Nanobody substitutions against a plant small ubiquitin-related modifier

The target is a small ubiquitin-related modifier (SUMO) from Streptophyta: MSGAAIGEEEKKSANDQSDHINLKVKSQDGNEVFFRIKRSTQLKKLMKAYCDRLSVNFNAIAFLFDDCRLKAEQTPDELEMEDGDEIDAMLHQTGGTTL

The starting binder is a nanobody (VHH): EVQLVESGGGLVEAGGSLRLSCVASGLTSKRYILAWFRQVPGQEREFVSHISWLVGKTYYADSVKGRFTISRDNAKNAMYLQMNELKPDDTAVYYCAAVPIALFPSTAPEGFSFWGQGTQVTVSS

Structure prediction before any mutation:
């Protein structure tokens, strides 16, 4: 019988409602990864988690918000991100163009 | 594209008040930092105050804290600077400036992307 609810009681202080947002990271190929993080957490955590998931170097991905390149030390609070906001992940092409 | 137009400057006696307005158009998103700077001829532009367009989070230079109040009205596309207890040292051209919040580095004028033409504030003794 698989209908039993898995009562995962999250630590309320760690998952408090107003302190967290859901962010979508969308790759160039349309792949989407969702993160739930605290508004006060540096985006470095999200960036590292994303790069680890793809097995790529941290420096291989540029993250964009509102078409502006994000810095690792920025937080959702500083950027005034809202729940459901989208971050674009762009693979760096270090040798793509010399022009 | 982004255009900023200041108004409300003028001549006022020390101890008086003025309210500056900055009408912003062409903001491509709701996530900008808007700021007031001021400049005395022959000196660098000095940060006065900034406000985030979406949330309204404010920050003030120490020299104006308690005397100046920044605010914004998203419906009117306007930012305001209420200046109270004005001093002769507040005499300057006041500029409105803007930058996307993701590009906001500091209170340095070099970090701002768009500028208005300025409005003169003169405080007499």

The site is a largely acidic surface formed mostly by loops. Target residues D66, E80, E82 and D85 supply negative charge, Q74 offers a polar amide, and F65, C68, L70 and L79 add nonpolar surface. The nanobody meets it with all three binding loops, CDR1, CDR2 and CDR3. Residues are numbered sequentially along each chain, without an antibody numbering scheme.

All complexes here are predicted, and every effect on binding is computed from them rather than measured. Each mutant is made from, and compared with, the best design so far, called the incumbent. Substituted residues always belong to the binder.

1. R31 in CDR1 lies against target F65, hydrogen-bonds to the backbone of E80 and forms a salt bridge with D85. What does R31->W do? It is expected to reduce affinity sharply, and the starting design stays. The mutant cannot be placed reliably on the target. Tryptophan keeps the bulk but lacks the positive charge, which probably matters beside target D85.

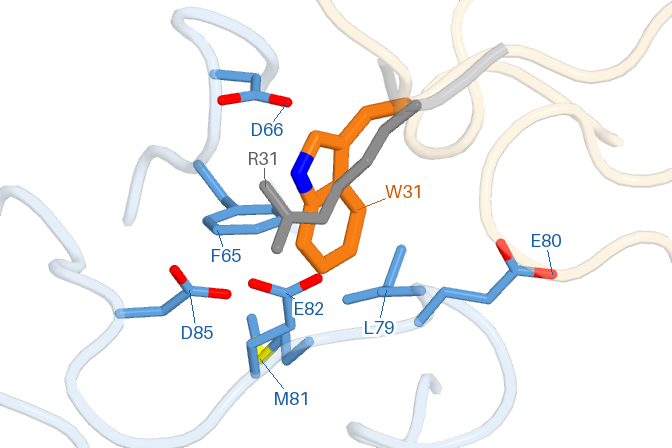
R31->W laid onto the earlier pose, with the old side chain gray, the new one orange, and target residues including F65, E80 and D85 blue. Dashes in these pictures mark polar contacts in a single prediction; the text counts only contacts that most of the models share.

2. How does I101->K fare, given that this CDR3 isoleucine rests on target L79 and E80? It comes out far behind in the prediction, with no dependable binding geometry. Although lysine could in principle pair with E80, losing a branched, nonpolar contact with L79 may cost more.

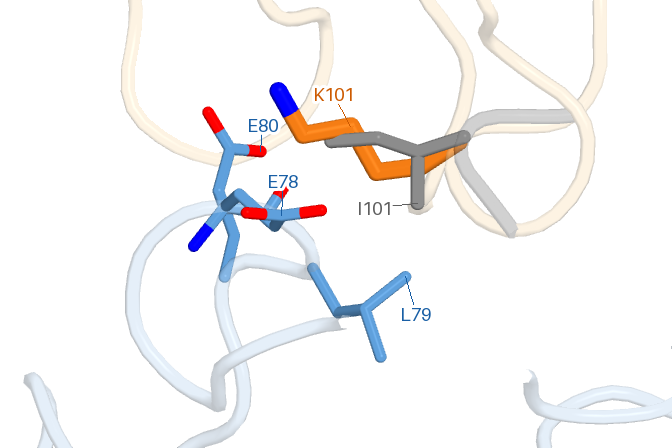
I101->K beside target E78, L79 and E80.

3. P100 in CDR3 only grazes target C68. What follows from P100->K? The modelled interaction gets stronger, and this mutant becomes the incumbent. K100 lies along target D66 and C68 and hydrogen-bonds to the D66 backbone. Lysine's reach and ability to donate hydrogen bonds, both lacking in proline, likely suit this acidic loop.

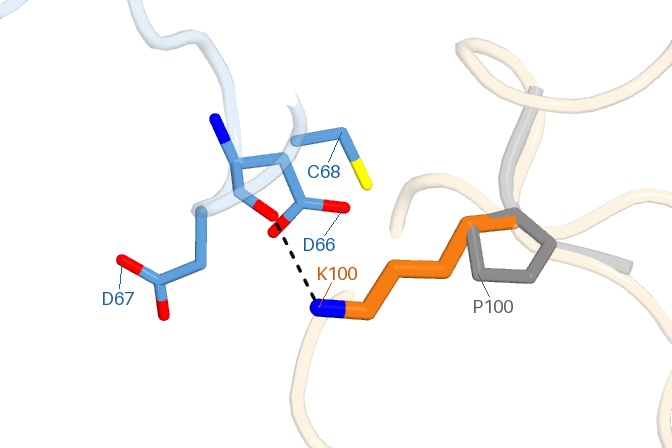
P100->K with target D66, D67 and C68.

4. Binder R31 now contacts target F65 and pairs with E82 and D85, while binder A102 touches target C68 and hydrogen-bonds through its backbone to Q74. What is the effect of R31->N + A102->Q? The pair is predicted to be strongly deleterious and yields no trustworthy complex. Asparagine cannot form the salt bridges, and glutamine may fit poorly near C68, but their effects cannot be separated.

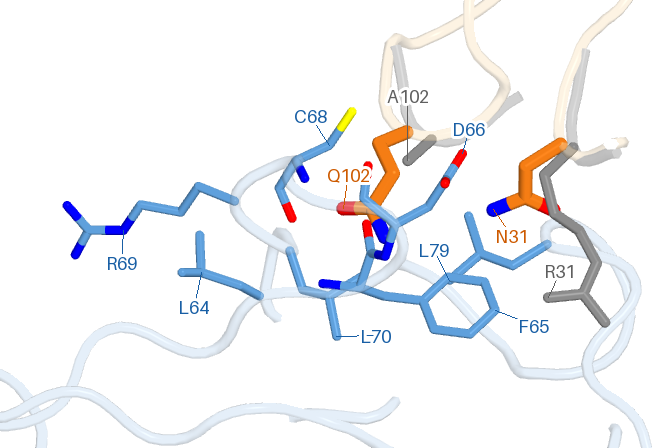
R31->N + A102->Q overlaid on the earlier pose, near target F65, C68 and L70.

5. Does K57->G matter, when this CDR2 lysine only brushes target E80? It is predicted to diminish binding greatly, leaving the nanobody's placement uncertain. So slight a contact does not explain the result. Glycine might loosen the loop, or the lost charge might have helped at a distance.

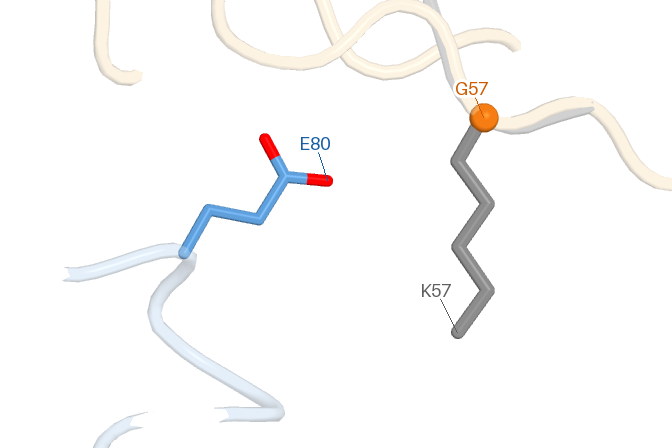
K57->G superimposed on the earlier pose, with target E80.

6. S52 in CDR2 hydrogen-bonds to target E80, and L103 in CDR3 leans on target C68. Where does S52->R + L103->F land? It falls well behind the incumbent in the prediction, and no credible bound arrangement emerges. Both side chains grow, so crowding at either position is plausible, despite arginine's attraction to glutamate.

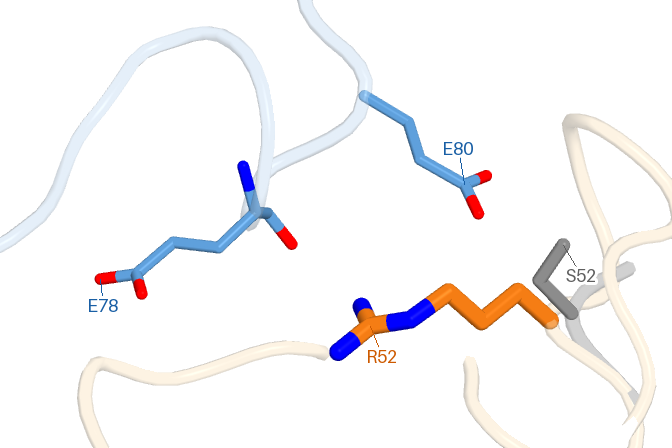
S52->R laid onto the earlier pose, near target E78 and E80.

7. What happens when L103->M alone replaces the leucine touching target C68? The substitution is predicted to be neutral, so the incumbent keeps its leucine. M103 meets the same target residue, suggesting that a flexible nonpolar side chain of similar size can do the same job.

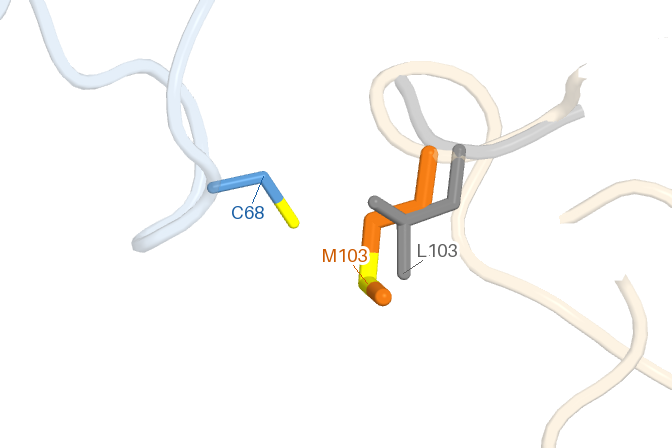
L103->M next to target C68.

8. V55 in CDR2 sits against target E80, while binder K100 engages target D66 and C68. How does V55->T + K100->P compare? The modelled interaction gets much weaker, with no well-defined pose. Restoring proline presumably gives up the gain from mutant 3. Whether the more polar threonine adds to the loss is unresolved.

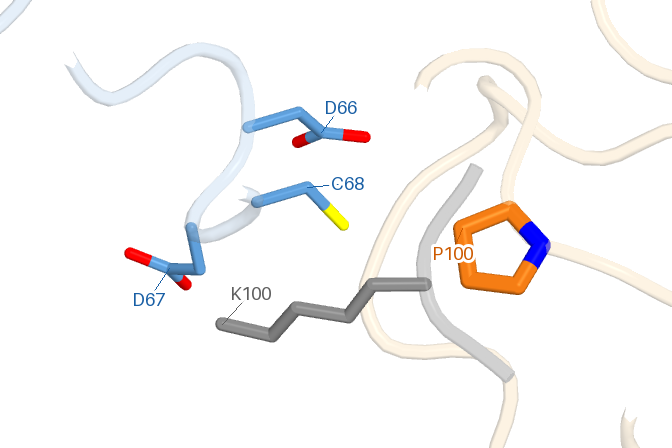
K100->P alongside target D66, D67 and C68.

9. What comes of R31->P + S52->D, which replaces the arginine contacting target F65, E82 and D85 and the serine bonded to target E80? Affinity is expected to drop steeply, and the complex is too uncertain for its contacts to be read. Proline removes a positive charge and restricts the backbone, while aspartate may repel E80. Either could be responsible.

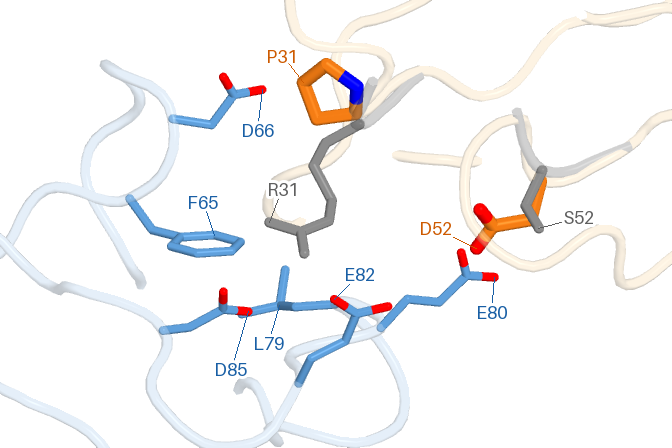
R31->P + S52->D overlaid on the earlier pose, with target F65, E80, E82 and D85.

10. With binder R31 paired to target E82 and D85, and binder A102 against target C68 and Q74, how does R31->Q + A102->D turn out? A large reduction in affinity is predicted, without a reliable pose. Glutamine cannot replace arginine's charge, and aspartate may be costly to bury near C68. Together they also make the binder more negative against an acidic site.

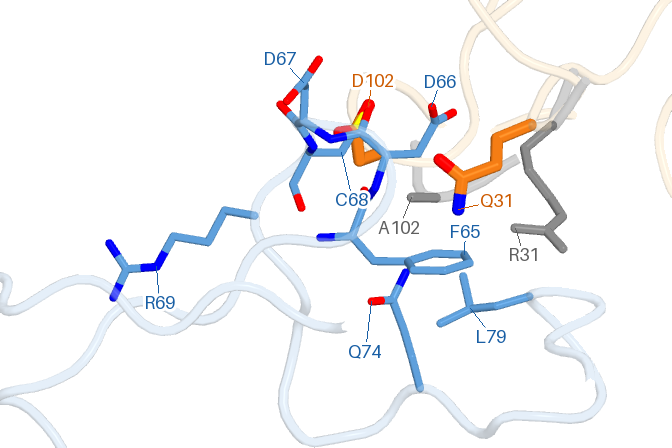
R31->Q + A102->D superimposed on the earlier pose, near target F65, D66, C68 and Q74.

11. Binder I101 still rests on target L79 and E80. What does I101->R bring? This mutant is predicted to be highly deleterious, and its position on the target is unresolved. Taken with the lysine in mutant 2, it suggests that this spot prefers compact nonpolar packing to a long, charged side chain.

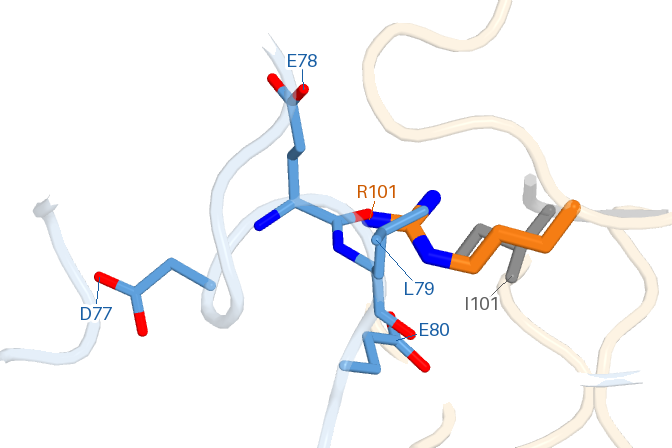
I101->R laid onto the earlier pose, beside target D77, E78, L79 and E80.

12. Binder A102 touches target C68 and bonds through its backbone to Q74, whereas A108, also in CDR3, has no consistent target contact. What is the result of A102->V + A108->S? The pair is expected to enhance affinity, and both substitutions pass into the new incumbent. V102 keeps the earlier contacts and also reaches target F65 and L70, while S108 stays unengaged. Fuller nonpolar packing by valine is the likely reason, although neither substitution is tested alone.

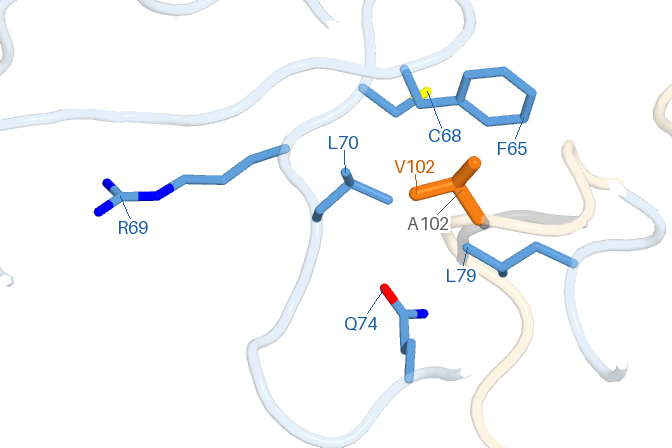
A102->V among target F65, C68, L70 and Q74.

13. Binder V55 lies against target E80, and P105 in CDR3 makes no lasting contact with the target. How does V55->R + P105->S perform? It is predicted to boost binding and takes over as the incumbent. R55 still lies against E80, bonds to it through its own backbone, and hydrogen-bonds to the backbone of target M81. S105 gains no steady contact. The added hydrogen bonds may explain the gain, but removing proline could also alter CDR3.

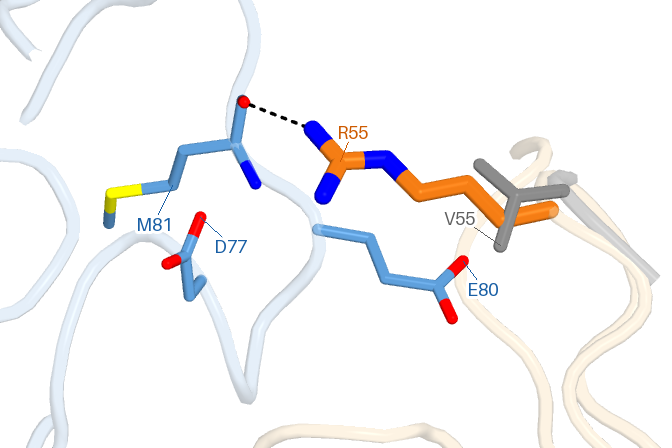
V55->R with target D77, E80 and M81.

14. Binder V102 nestles among target F65, C68 and L70, and binder R31 retains its contacts with target F65, E82 and D85. What does R31->S + V102->I do? The modelled interaction becomes far weaker. I102 keeps valine's contacts, including the backbone bond to target Q74, and adds L79, but S31 merely skims target F65 and D66. The lost salt bridges seem the likelier cause, though isoleucine's own effect is unknown.

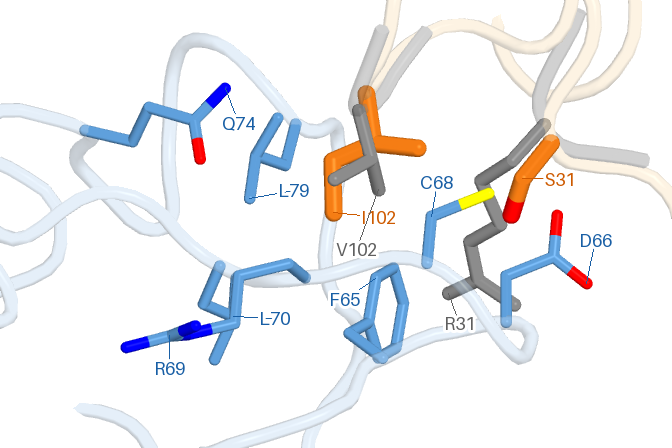
R31->S + V102->I near target F65, D66, C68, L70 and L79.

15. In the incumbent, K100 lies along target D66 and C68, forming a salt bridge with D66 and a hydrogen bond to its backbone. How does K100->W fare? It comes out far behind in the prediction. W100 retains only the C68 contact, and binder R31 loses its salt bridge to target E82. Like proline, tryptophan appears to offer no substitute for lysine's polar hold on D66.

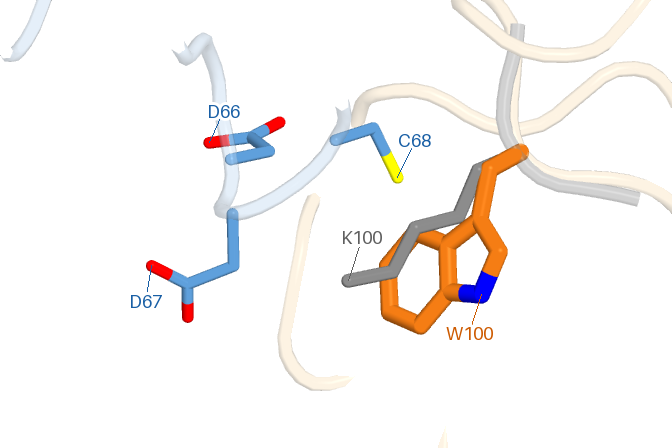
K100->W beside target D66, D67 and C68.

16. What follows from K57->N + V102->W, where the lysine lightly touches target E80 and the valine fits against target F65, C68 and L70? Predicted binding diminishes markedly, and no convincing complex forms in the model. Tryptophan may be too large for the space valine fills. However, replacing K57 alone is costly in mutant 5, so either substitution could account for the loss.

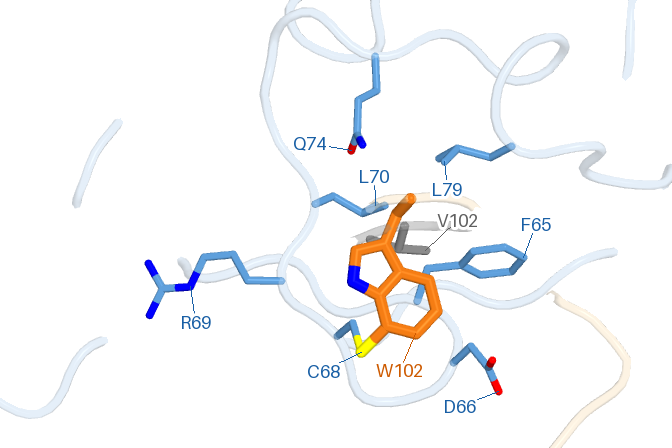
V102->W amid target F65, C68, L70 and L79.

17. Binder R31 meets target F65, E82 and D85, and binder L103 meets target C68. Where does R31->H + L103->F stand? It is expected to reduce affinity greatly, and the bound orientation is uncertain. Histidine is shorter than arginine and mostly uncharged at neutral pH, so it probably cannot maintain the salt bridges. Phenylalanine may contribute too, but as in mutant 6 its effect is not isolated.

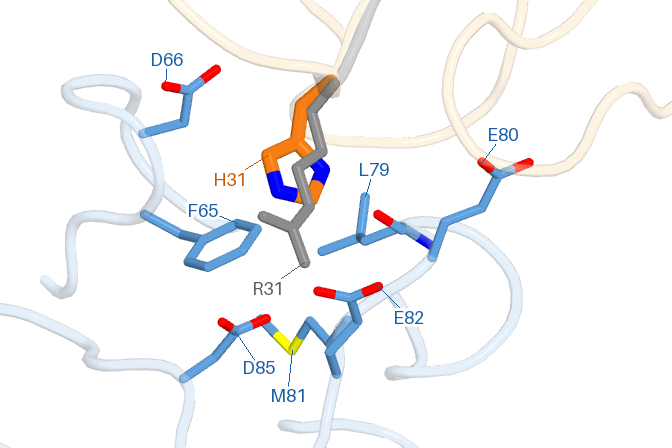
R31->H overlaid on the earlier pose, with target F65, E82 and D85.

18. L54 in CDR2 rests against target E82. What difference does L54->M make? Predicted binding is essentially unchanged, and the incumbent stays. M54 keeps the contact, while target E82 gains a salt bridge with binder R55 and loses the one with binder R31. The exchange of partners may roughly cancel out.

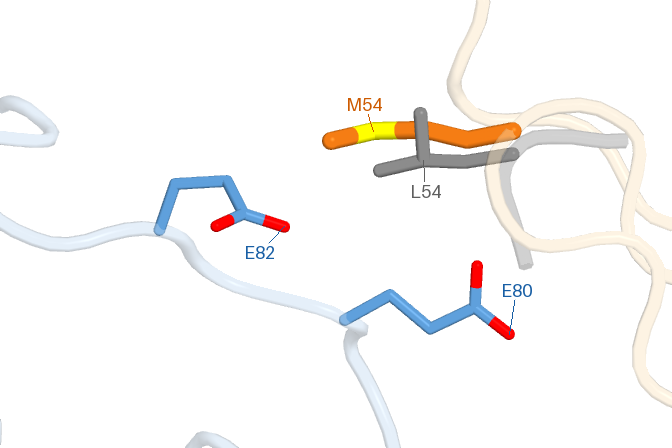
L54->M next to target E80 and E82.

The best design overall is mutant 13, which carries V55->R + P100->K + A102->V + P105->S + A108->S. It comes out far ahead of the starting nanobody in the prediction, and its interface is modelled with confidence.

Its sequence is: EVQLVESGGGLVEAGGSLRLSCVASGLTSKRYILAWFRQVPGQEREFVSHISWLRGKTYYADSVKGRFTISRDNAKNAMYLQMNELKPDDTAVYYCAAVKIVLFSSTSPEGFSFWGQGTQVTVSS

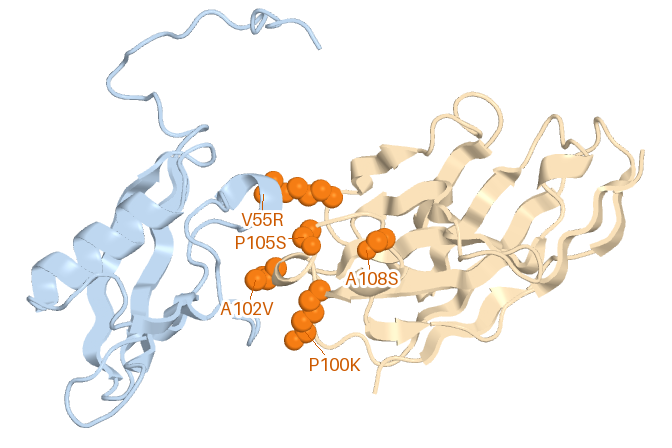
The whole final complex, with the target pale blue, the binder pale orange, and side chains that differ from the start as orange spheres.

Against this target, the predictions favor positive side chains facing the acidic loops, combined with modestly sized nonpolar ones in CDR3. Binder position 31 prefers arginine, which rests on target F65 and pairs with E82 and D85. Position 100 prefers lysine, which engages target D66. In CDR2, the favored design has a small hydrogen-bonding S52 at target E80, R55 along target E80 and M81, and leucine or methionine at position 54 against target E82. It also keeps K57, despite its sparse contact. Binder S29 hydrogen-bonds to target D66 but is never varied.

For nonpolar packing, the predictions favor binder I101 against target L79, binder V102 among target F65, C68 and L70 with its backbone bonded to Q74, and leucine or methionine at binder position 103 over target C68.

They disfavor replacing R31, putting proline or tryptophan at binder position 100, and putting glycine at 57. Bulky or acidic residues at 52 and 102, glutamine at 102 and phenylalanine at 103 are also suspect, though that evidence comes only from paired substitutions. Even on this acidic surface, positive charge has to be well placed: lysine or arginine at binder position 101 is predicted to diminish binding greatly.